Biochemist: The target is a putative flavin-nucleotide-binding protein from bacteria.

Target sequence: MWEPDYEREANYWIEKDAVSKKMNAERLKERIEAFLAERKTCALATACADLVRCTPIEYNYLDGSFYLFSEGGLKFKTLRDNKNVSLAIFDGYSGFGALKGLQVQGTASFIEPFSEEYIKLLDYKKIPIEGMKKLPKAMNLIKVVPKSFDLLDSDLKKEGVDSRQHLDVDN

Starting minibinder sequence: SNSSEENEKAVQFLIKELRELLEEFKKKPSEEVKKLIEDTAKLFFRVIHVLGKDSEEVREVTKKVKEFKRKN

Structure prediction before any mutation:
């Protein structure tokens, strides 16, 4: 039976990366943060054993982490067993050479309602804290701490670097 | 499920609060009650957005809040 060479195909970008023109890491970080600030939604990928979820969801990027409100769905089963997640933020297709997107690898956790971090996010988003406390159940808050970013931006060629850039987050 | 019941209770709580505050404002307008309406409405819209909630009650309260904002 025919199958692709999974190992070679998975490593394709390593070979291309060896000859790529890289952006300065601090500039790349700034570019990624600007990209995130201009957008509101992502696809959140979660997975366990035999279940994979890809969920359109609003994100908030603050102090180097992602924060997402969610009140249900099959992603709660996947997140229970596997904290490794991916986010994709991207523009709609508009033709050849016009794609812009960001892939994020990260680790998810649930933030305790009304903890210091939870309140900080409510304040940042101008969500009324005292009103939230009166609800029968506080809203669930997912935090994703990024491990790495992969940016695709065709405009980077105008700056003399490759359109695809990778940033590891130091922890 | 218990999660669905808790989500519905949160929506019903906010609907009840908004209805009561709007009636209180009609009887005795004040900046304090106006601020409470604005804060409660922000939370209501956030909650129904996150839940994807759309019902006859949600639409009715949304209309009343929008009219309140236009007039005040």
């Amino acid at each position: 039976m025919w199958e692709p060479d999974y190992e070679r195909e998975a490593n394709y970008w390593i070979e291309k990366d060896a000859v790529s023109k890289k952006m300065n890491a601090e500039r790349l970080k700034e570019r990624i943060e600007a990209f995130l600030a201009e957008r509101k939604t992502c696809a959140l990928a979660t997975a366990c054993a035999d279940l994979v979820r890809c969920t359109p969801i609003e994100y908030n990027y603050l102090d180097g982490s992602f924060y997402l409100f969610s009140e249900g769905g099959l992603k709660f089963k996947t997140l229970r067993d596997n904290k490794n997640v991916s986010l994709a933020i991207f523009d709609g297709y508009s033709g050849f050479g016009a794609l812009k997107g960001l892939q994020v690898q990260g680790t998810a956790s649930f933030i305790e309602p009304f903890s210091e971090e939870y309140i900080k996010l409510l304040d940042y988003k101008k969500i009324p804290i005292e009103g939230m406390k009166k609800l029968p159940k506080a809203m669930n808050l997912i935090k994703v701490v990024p491990k790495s970013f992969d940016l695709l931006d065709s405009d980077l060629k105008k700056e003399g670097v490759d359109s695809r850039q990778h940033l590891d987050v130091d922890n | 499920s218990n999660s669905s019941e808790e989500n519905e209770k949160a929506v019903q709580f906010l609907i009840k609060e908004l209805r009561e505050l709007l009636e209180e404002f009609k009887k005795k307008p004040s900046e304090e009650v106006k601020k409470l309406i604005e804060d409660t409405a922000k939370l209501f819209f956030r909650v129904i957005h996150v839940l994807g909630k759309d019902s006859e009650e949600v639409r009715e309260v949304t209309k009343k809040v929008k009219e309140f904002k236009r007039k005040n």

Structural biologist: Every structure and effect on binding we discuss is a computed prediction, not a laboratory measurement.

Biochemist: If K9R goes into the binder's first helix, is the complex more or less stable?

Structural biologist: Less stable, by prediction, so the starting design remains the parent, the best design so far on which each mutant is built. Arginine keeps the positive charge of Lys9 with a broader tip. Neither design has a reliable placement on the target, so contacts cannot explain the difference.

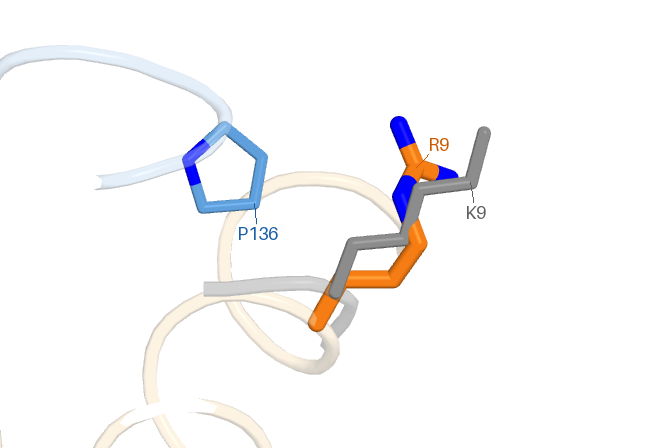
K9R is shown with target Pro136, with the old side chain in gray, the new one in orange and the target in blue. Here and below, any dashes link polar atoms that lie close in one sampled model; the text goes by what most predictions agree on, which may be fewer bonds.

Biochemist: Is L43V, in the second helix, an upgrade?

Structural biologist: Yes, a predicted upgrade, and this mutant becomes the parent. The binder now takes up a defined position, with its Val43 nestled against target Pro128, Gly131, Met132 and Leu135. Valine is hydrophobic like leucine but shorter, which probably lets the helix sit closer to this nonpolar patch.

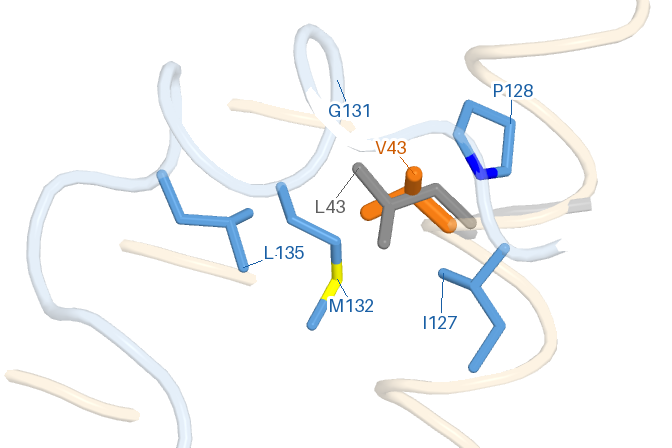
L43V is shown with target Ile127, Pro128, Gly131, Met132 and Leu135.

Biochemist: How does D39W rank against this new parent?

Structural biologist: Far below it in predicted binding. The binder's Asp39, one helical turn from Val43, rests against target Pro128. With tryptophan there, the binder no longer settles into a clear position. The large ring system may crowd that target loop.

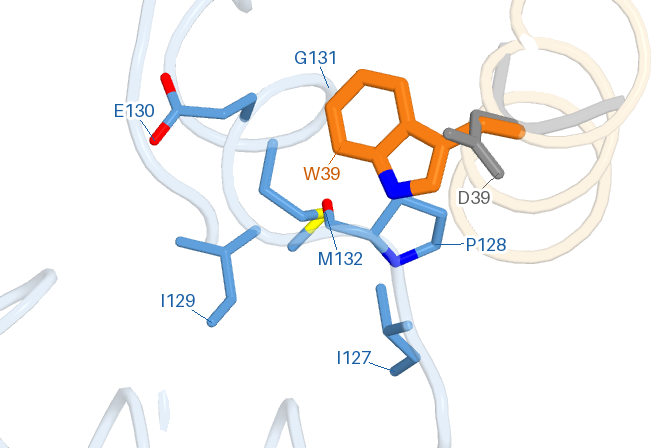
D39W is overlaid on the parent's pose, beside the target stretch from Ile127 to Met132.

Biochemist: With the more conservative D39E, does the binder hold on any differently?

Structural biologist: Yes, it is predicted to lose much of its hold. Glutamate keeps the charge and adds just one methylene, yet the arrangement that puts Asp39 against target Pro128 becomes uncertain. Negative charge alone seems insufficient, and Asp39 stays.

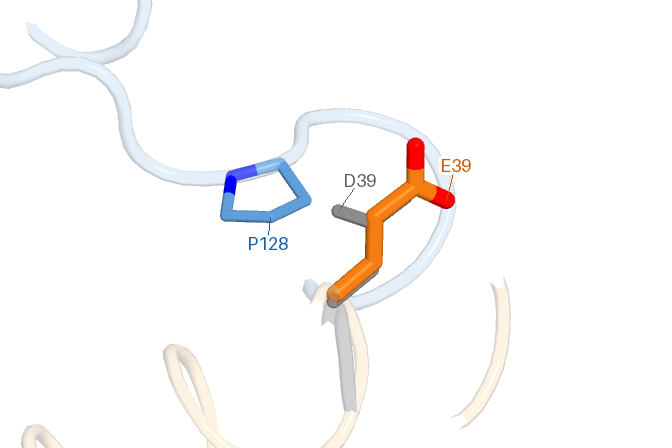
D39E is overlaid on the parent's pose, beside target Pro128.

Biochemist: Would L36D hurt the binder's grip?

Structural biologist: No, binding is expected to hold steady. Position 36 is in the binder's second helix, and neither leucine nor aspartate makes a lasting target contact there, which may be why such a sharp chemical change is tolerated. The parent keeps Leu36.

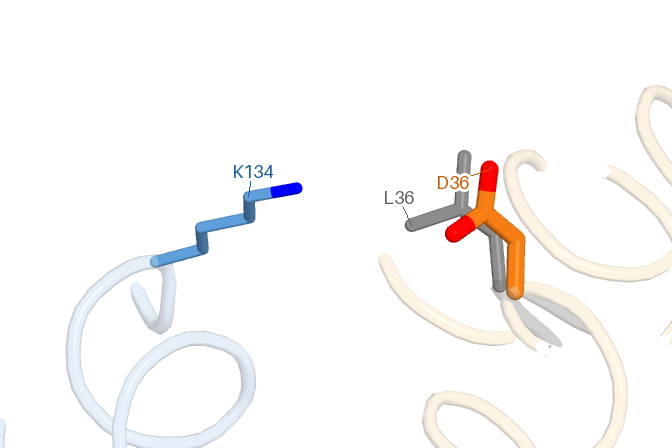
L36D is shown with target Lys134.

Biochemist: What is the net effect of V43Y?

Structural biologist: A large net loss in predicted binding. The fit of Val43 against target Pro128, Gly131, Met132 and Leu135 gives way to an ill-defined complex. Both leucine and tyrosine fare worse than valine, suggesting that this spot has room for only a compact side chain.

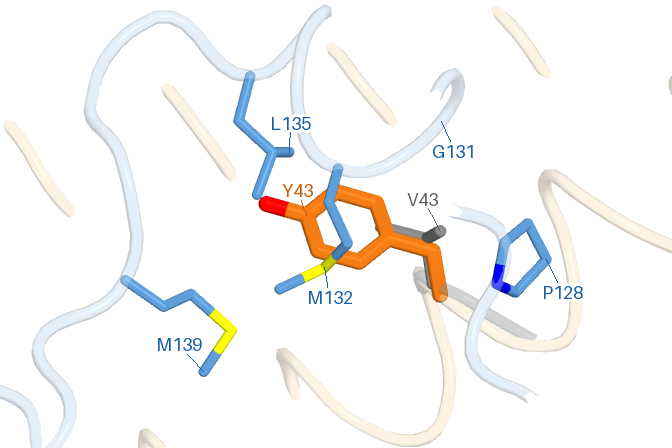
V43Y is overlaid on the parent's pose, with target Pro128, Gly131, Met132, Leu135 and Met139.

Biochemist: Would D39M make the complex more or less stable?

Structural biologist: Much less stable, according to the prediction. A flexible, nonpolar methionine might seem a natural partner for target Pro128, which Asp39 touches, but the mutant finds no convincing place on the target. Its extra length, the lost charge or both could be responsible.

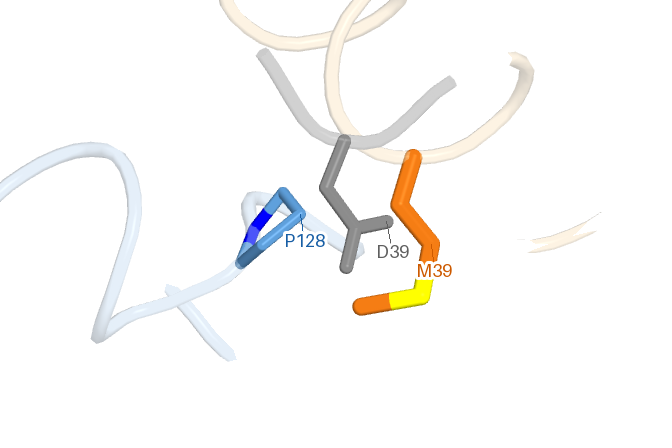
D39M is shown with target Pro128.

Biochemist: Does L36V count as an upgrade?

Structural biologist: No, it is a predicted downgrade. Leu36 has no persistent target contact, yet with valine the binder's placement becomes unreliable, so the contacts offer no explanation. Valine's branching near the backbone might disturb the helix, though aspartate, also a poor helix former, is tolerated here.

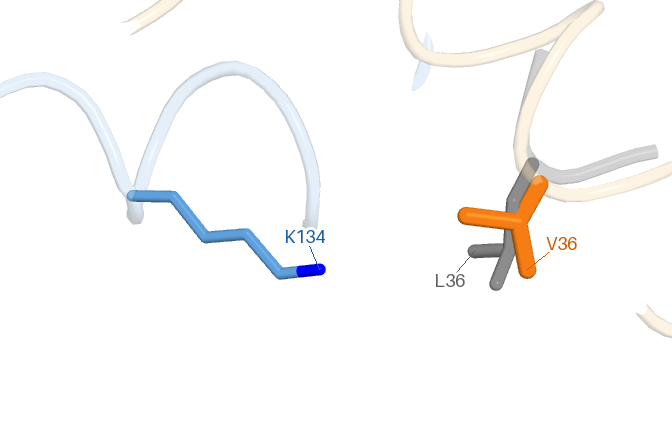
L36V is shown with target Lys134.

Biochemist: Where does L51M rank against the parent?

Structural biologist: About level in predicted binding, so it is not carried forward. Leu51, late in the binder's second helix, leans on target Glu71, whereas methionine only grazes it. Elsewhere, hydrogen bonds appear from binder Ser3 to target Lys137 and from binder Asn7 to the backbone of target Glu71. These may offset the looser packing.

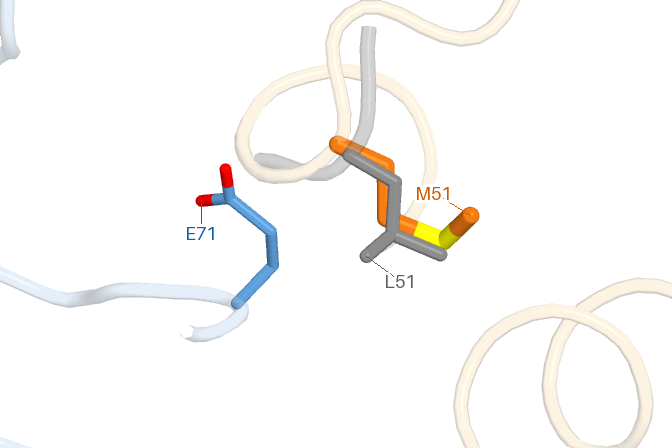
L51M is shown with target Glu71.

Biochemist: If we swap in L14F, does the binder's hold change?

Structural biologist: Yes, its modelled hold weakens. Leu14, in the first helix, makes a hydrophobic contact with target Leu135, and the phenylalanine mutant has no dependable docking position. Both side chains are nonpolar, so the likely problem is the size or shape of the rigid ring.

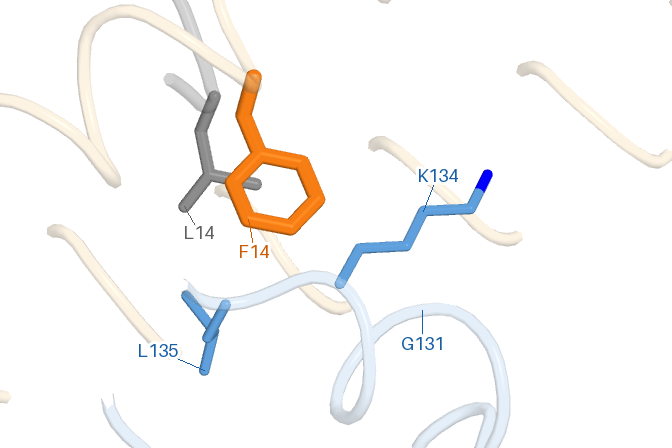
L14F is shown with target Gly131, Lys134 and Leu135.

Biochemist: Would L14R, at the same position, hurt the grip?

Structural biologist: Yes, it is predicted to weaken binding greatly. A long, charged side chain replaces the leucine that meets target Leu135, and the complex loses its definition. Putting a charge against that greasy surface probably costs more than an ill-fitting ring does. Leu14 stays.

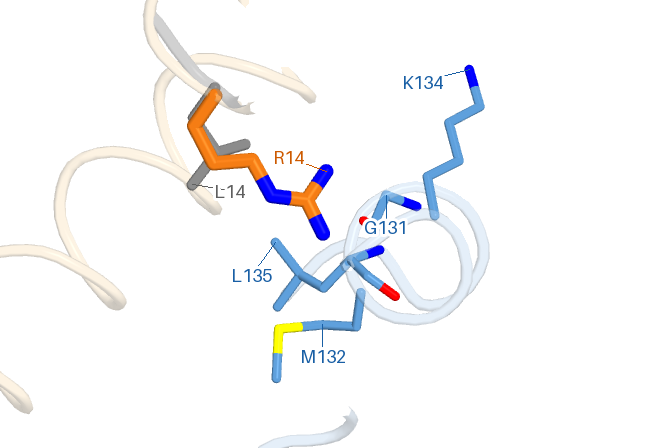
L14R is overlaid on the parent's pose, with target Gly131, Met132, Lys134 and Leu135.

Biochemist: With K9I in the binder, is the complex more or less stable?

Structural biologist: The prediction is less stable. Lys9 only brushes target Pro136, yet isoleucine leaves the binder's position in doubt. So light a contact explains little, and since arginine also fares worse in the starting design, charge alone does not account for the preference for lysine.

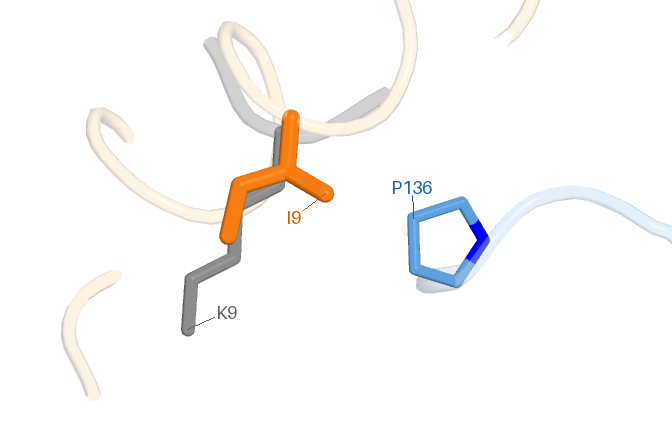
K9I is shown with target Pro136.

Biochemist: Is D39Y an upgrade on the parent?

Structural biologist: No, a large predicted downgrade. Where Asp39 sits against target Pro128, tyrosine brings a bulky aromatic ring, and no clear binding arrangement emerges. As with tryptophan, crowding is plausible, and the charge is gone too.

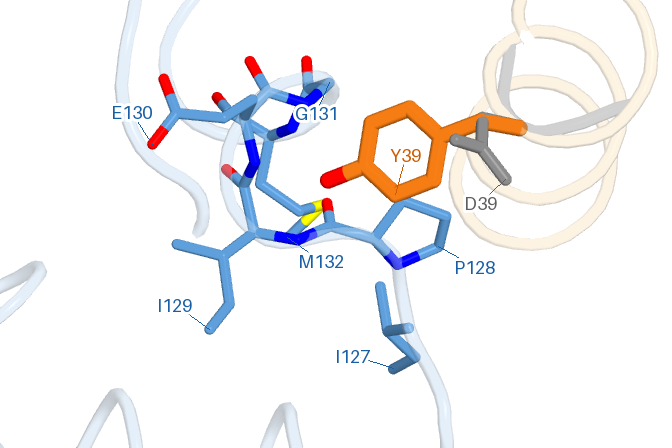
D39Y is overlaid on the parent's pose, beside the target stretch from Ile127 to Met132.

Biochemist: And how should D39N be ranked?

Structural biologist: Far below the parent in computed binding. Asparagine is nearly the size of aspartate but neutral, and even it fails to keep the binder reliably seated at target Pro128. Taken with glutamate, this suggests that the position needs both a short side chain and a negative charge. The contact with proline does not reveal why charge should matter.

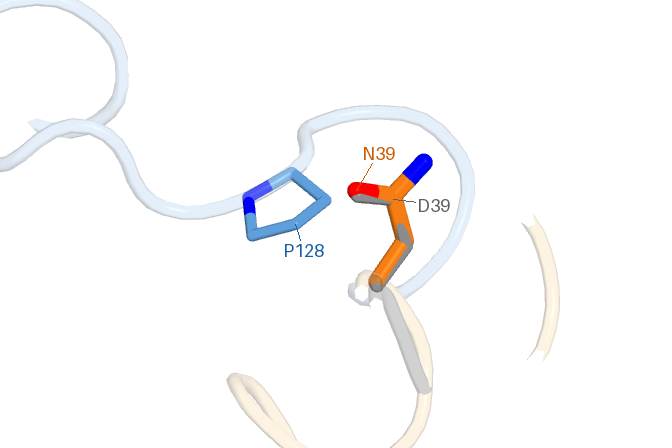
D39N is overlaid on the parent's pose, beside target Pro128.

Biochemist: Does the binder hold on any differently with S55T?

Structural biologist: Not really; the predicted hold is about the same. Ser55 lies in a binder loop without a consistent target contact, and threonine makes none either. It keeps the hydroxyl and adds a methyl group that apparently matters little, so the parent retains serine.

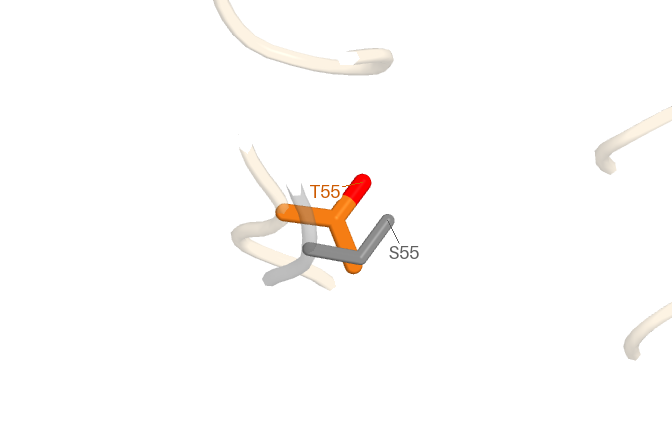
S55T is shown with no target residue near enough to be drawn.

Biochemist: Would R46F, in the second helix, hurt the binder's grip?

Structural biologist: No, it is predicted to improve it greatly, and this mutant becomes the parent, carrying L43V as well. Arg46 forms a salt bridge with target Glu58 and lies against target Phe69, Ile127 and Met139, but its positive charge is close to that of target Lys125. Phe46 gives up the salt bridge and presses against target Phe69, Lys125, Ile127 and Met132. A neutral ring probably suits these largely hydrophobic surroundings while removing the repulsion.

The interface shifts elsewhere, too. Binder Ser3 and Asn7 gain hydrogen bonds to target Lys137, and Asn7 also bonds to the backbone of target Glu71. Binder Val47 loses touch with target Leu135, and binder Val50 with target Glu71 and Met139.

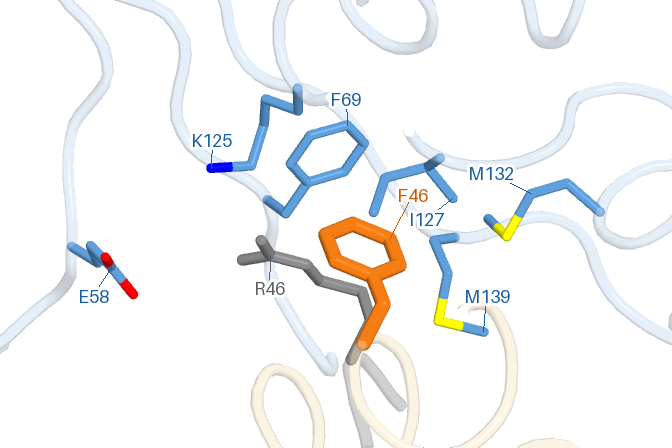
R46F is shown with target Glu58, Phe69, Lys125, Ile127, Met132 and Met139.

Biochemist: What is the net effect of adding A10R to that parent?

Structural biologist: A net gain in predicted binding, so the swap is kept. Ala10, in the first helix, touches target Pro136. Arginine reaches farther, lying along target Lys137 and Met139 and hydrogen bonding to the backbone of target Lys137 and Ala138. Backbone carbonyls are good partners for its tip, which likely explains the gain.

Meanwhile, binder Phe13 picks up target Leu135, and binder Val50 regains target Met139. Binder Ser3 and Asn7 lose their hydrogen bonds to target Lys137, and binder Val43 parts from target Leu135.

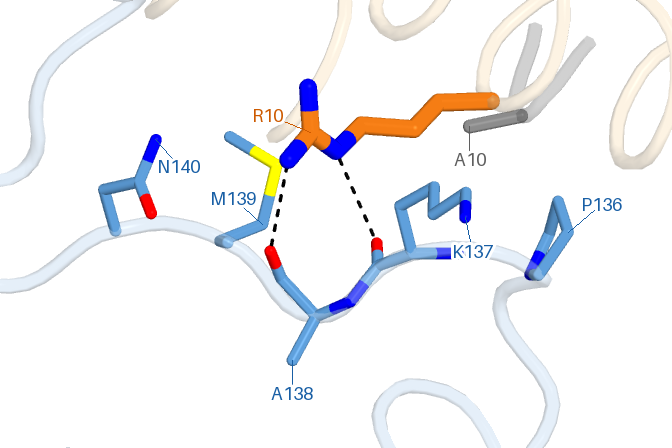
A10R is shown with target Pro136, Lys137, Ala138, Met139 and Asn140.

Biochemist: If S3N goes in, is the complex more or less stable?

Structural biologist: About equally stable in the prediction, so the parent is unchanged. Ser3, at the start of the first helix, skims target Glu71, Gly72 and Gly73. The larger asparagine makes fuller contact with Gly72, while binder Val50 loses contact with target Ser70. It looks like an even trade.

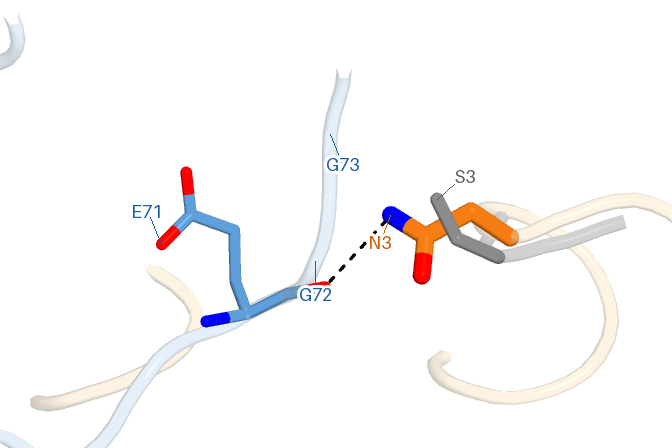
S3N is shown with target Glu71, Gly72 and Gly73.

Biochemist: Which design comes out best overall?

Structural biologist: The one combining L43V, R46F and A10R. It ranks far above the starting design in predicted binding, and its interface is modelled with confidence.

Final sequence: SNSSEENEKRVQFLIKELRELLEEFKKKPSEEVKKLIEDTAKVFFFVIHVLGKDSEEVREVTKKVKEFKRKN

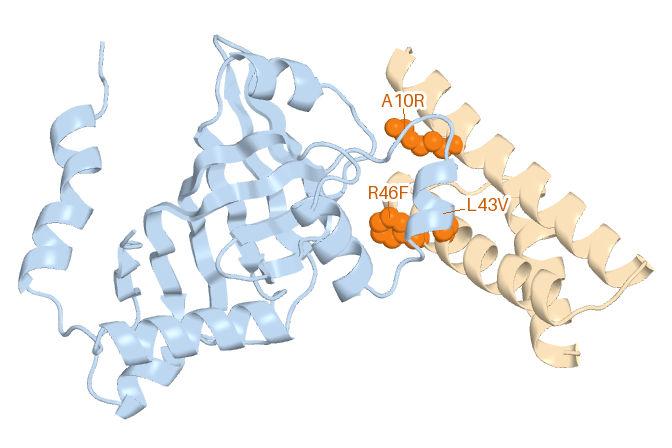
The whole final complex is shown with the target in pale blue, the binder in pale orange and the side chains from A10R, L43V and R46F as orange spheres.

Biochemist: So what does this target want from a binder?

Structural biologist: The predictions favor a closely fitted hydrophobic center. On the binder, that means a compact valine at 43 against target Pro128, Gly131 and Met132, a phenylalanine at 46 against target Phe69, Ile127 and Met132, and a leucine at 14 against target Leu135. Beside that center, they favor a short, acidic aspartate at 39 next to target Pro128, and an arginine at 10 that can reach the target backbone at Lys137 and Ala138.

Other contacts fill out the modelled interface, although no swap tests them. Binder Asn7 hydrogen bonds to the backbone of target Glu71, and binder His49 to target Glu58. Binder Phe13 covers target Lys134, Leu135 and Pro136, while binder Val47 and Val50 meet target Met139.

The predictions argue against larger side chains at binder position 43, a ring or a positive charge at 14, and even close substitutes for Asp39. Arginine at 46 is disfavored despite its salt bridge. They also favor keeping binder Lys9 and avoiding valine at 36, though neither position has much contact with the target. The modest swaps at 3, 51 and 55 make little predicted difference.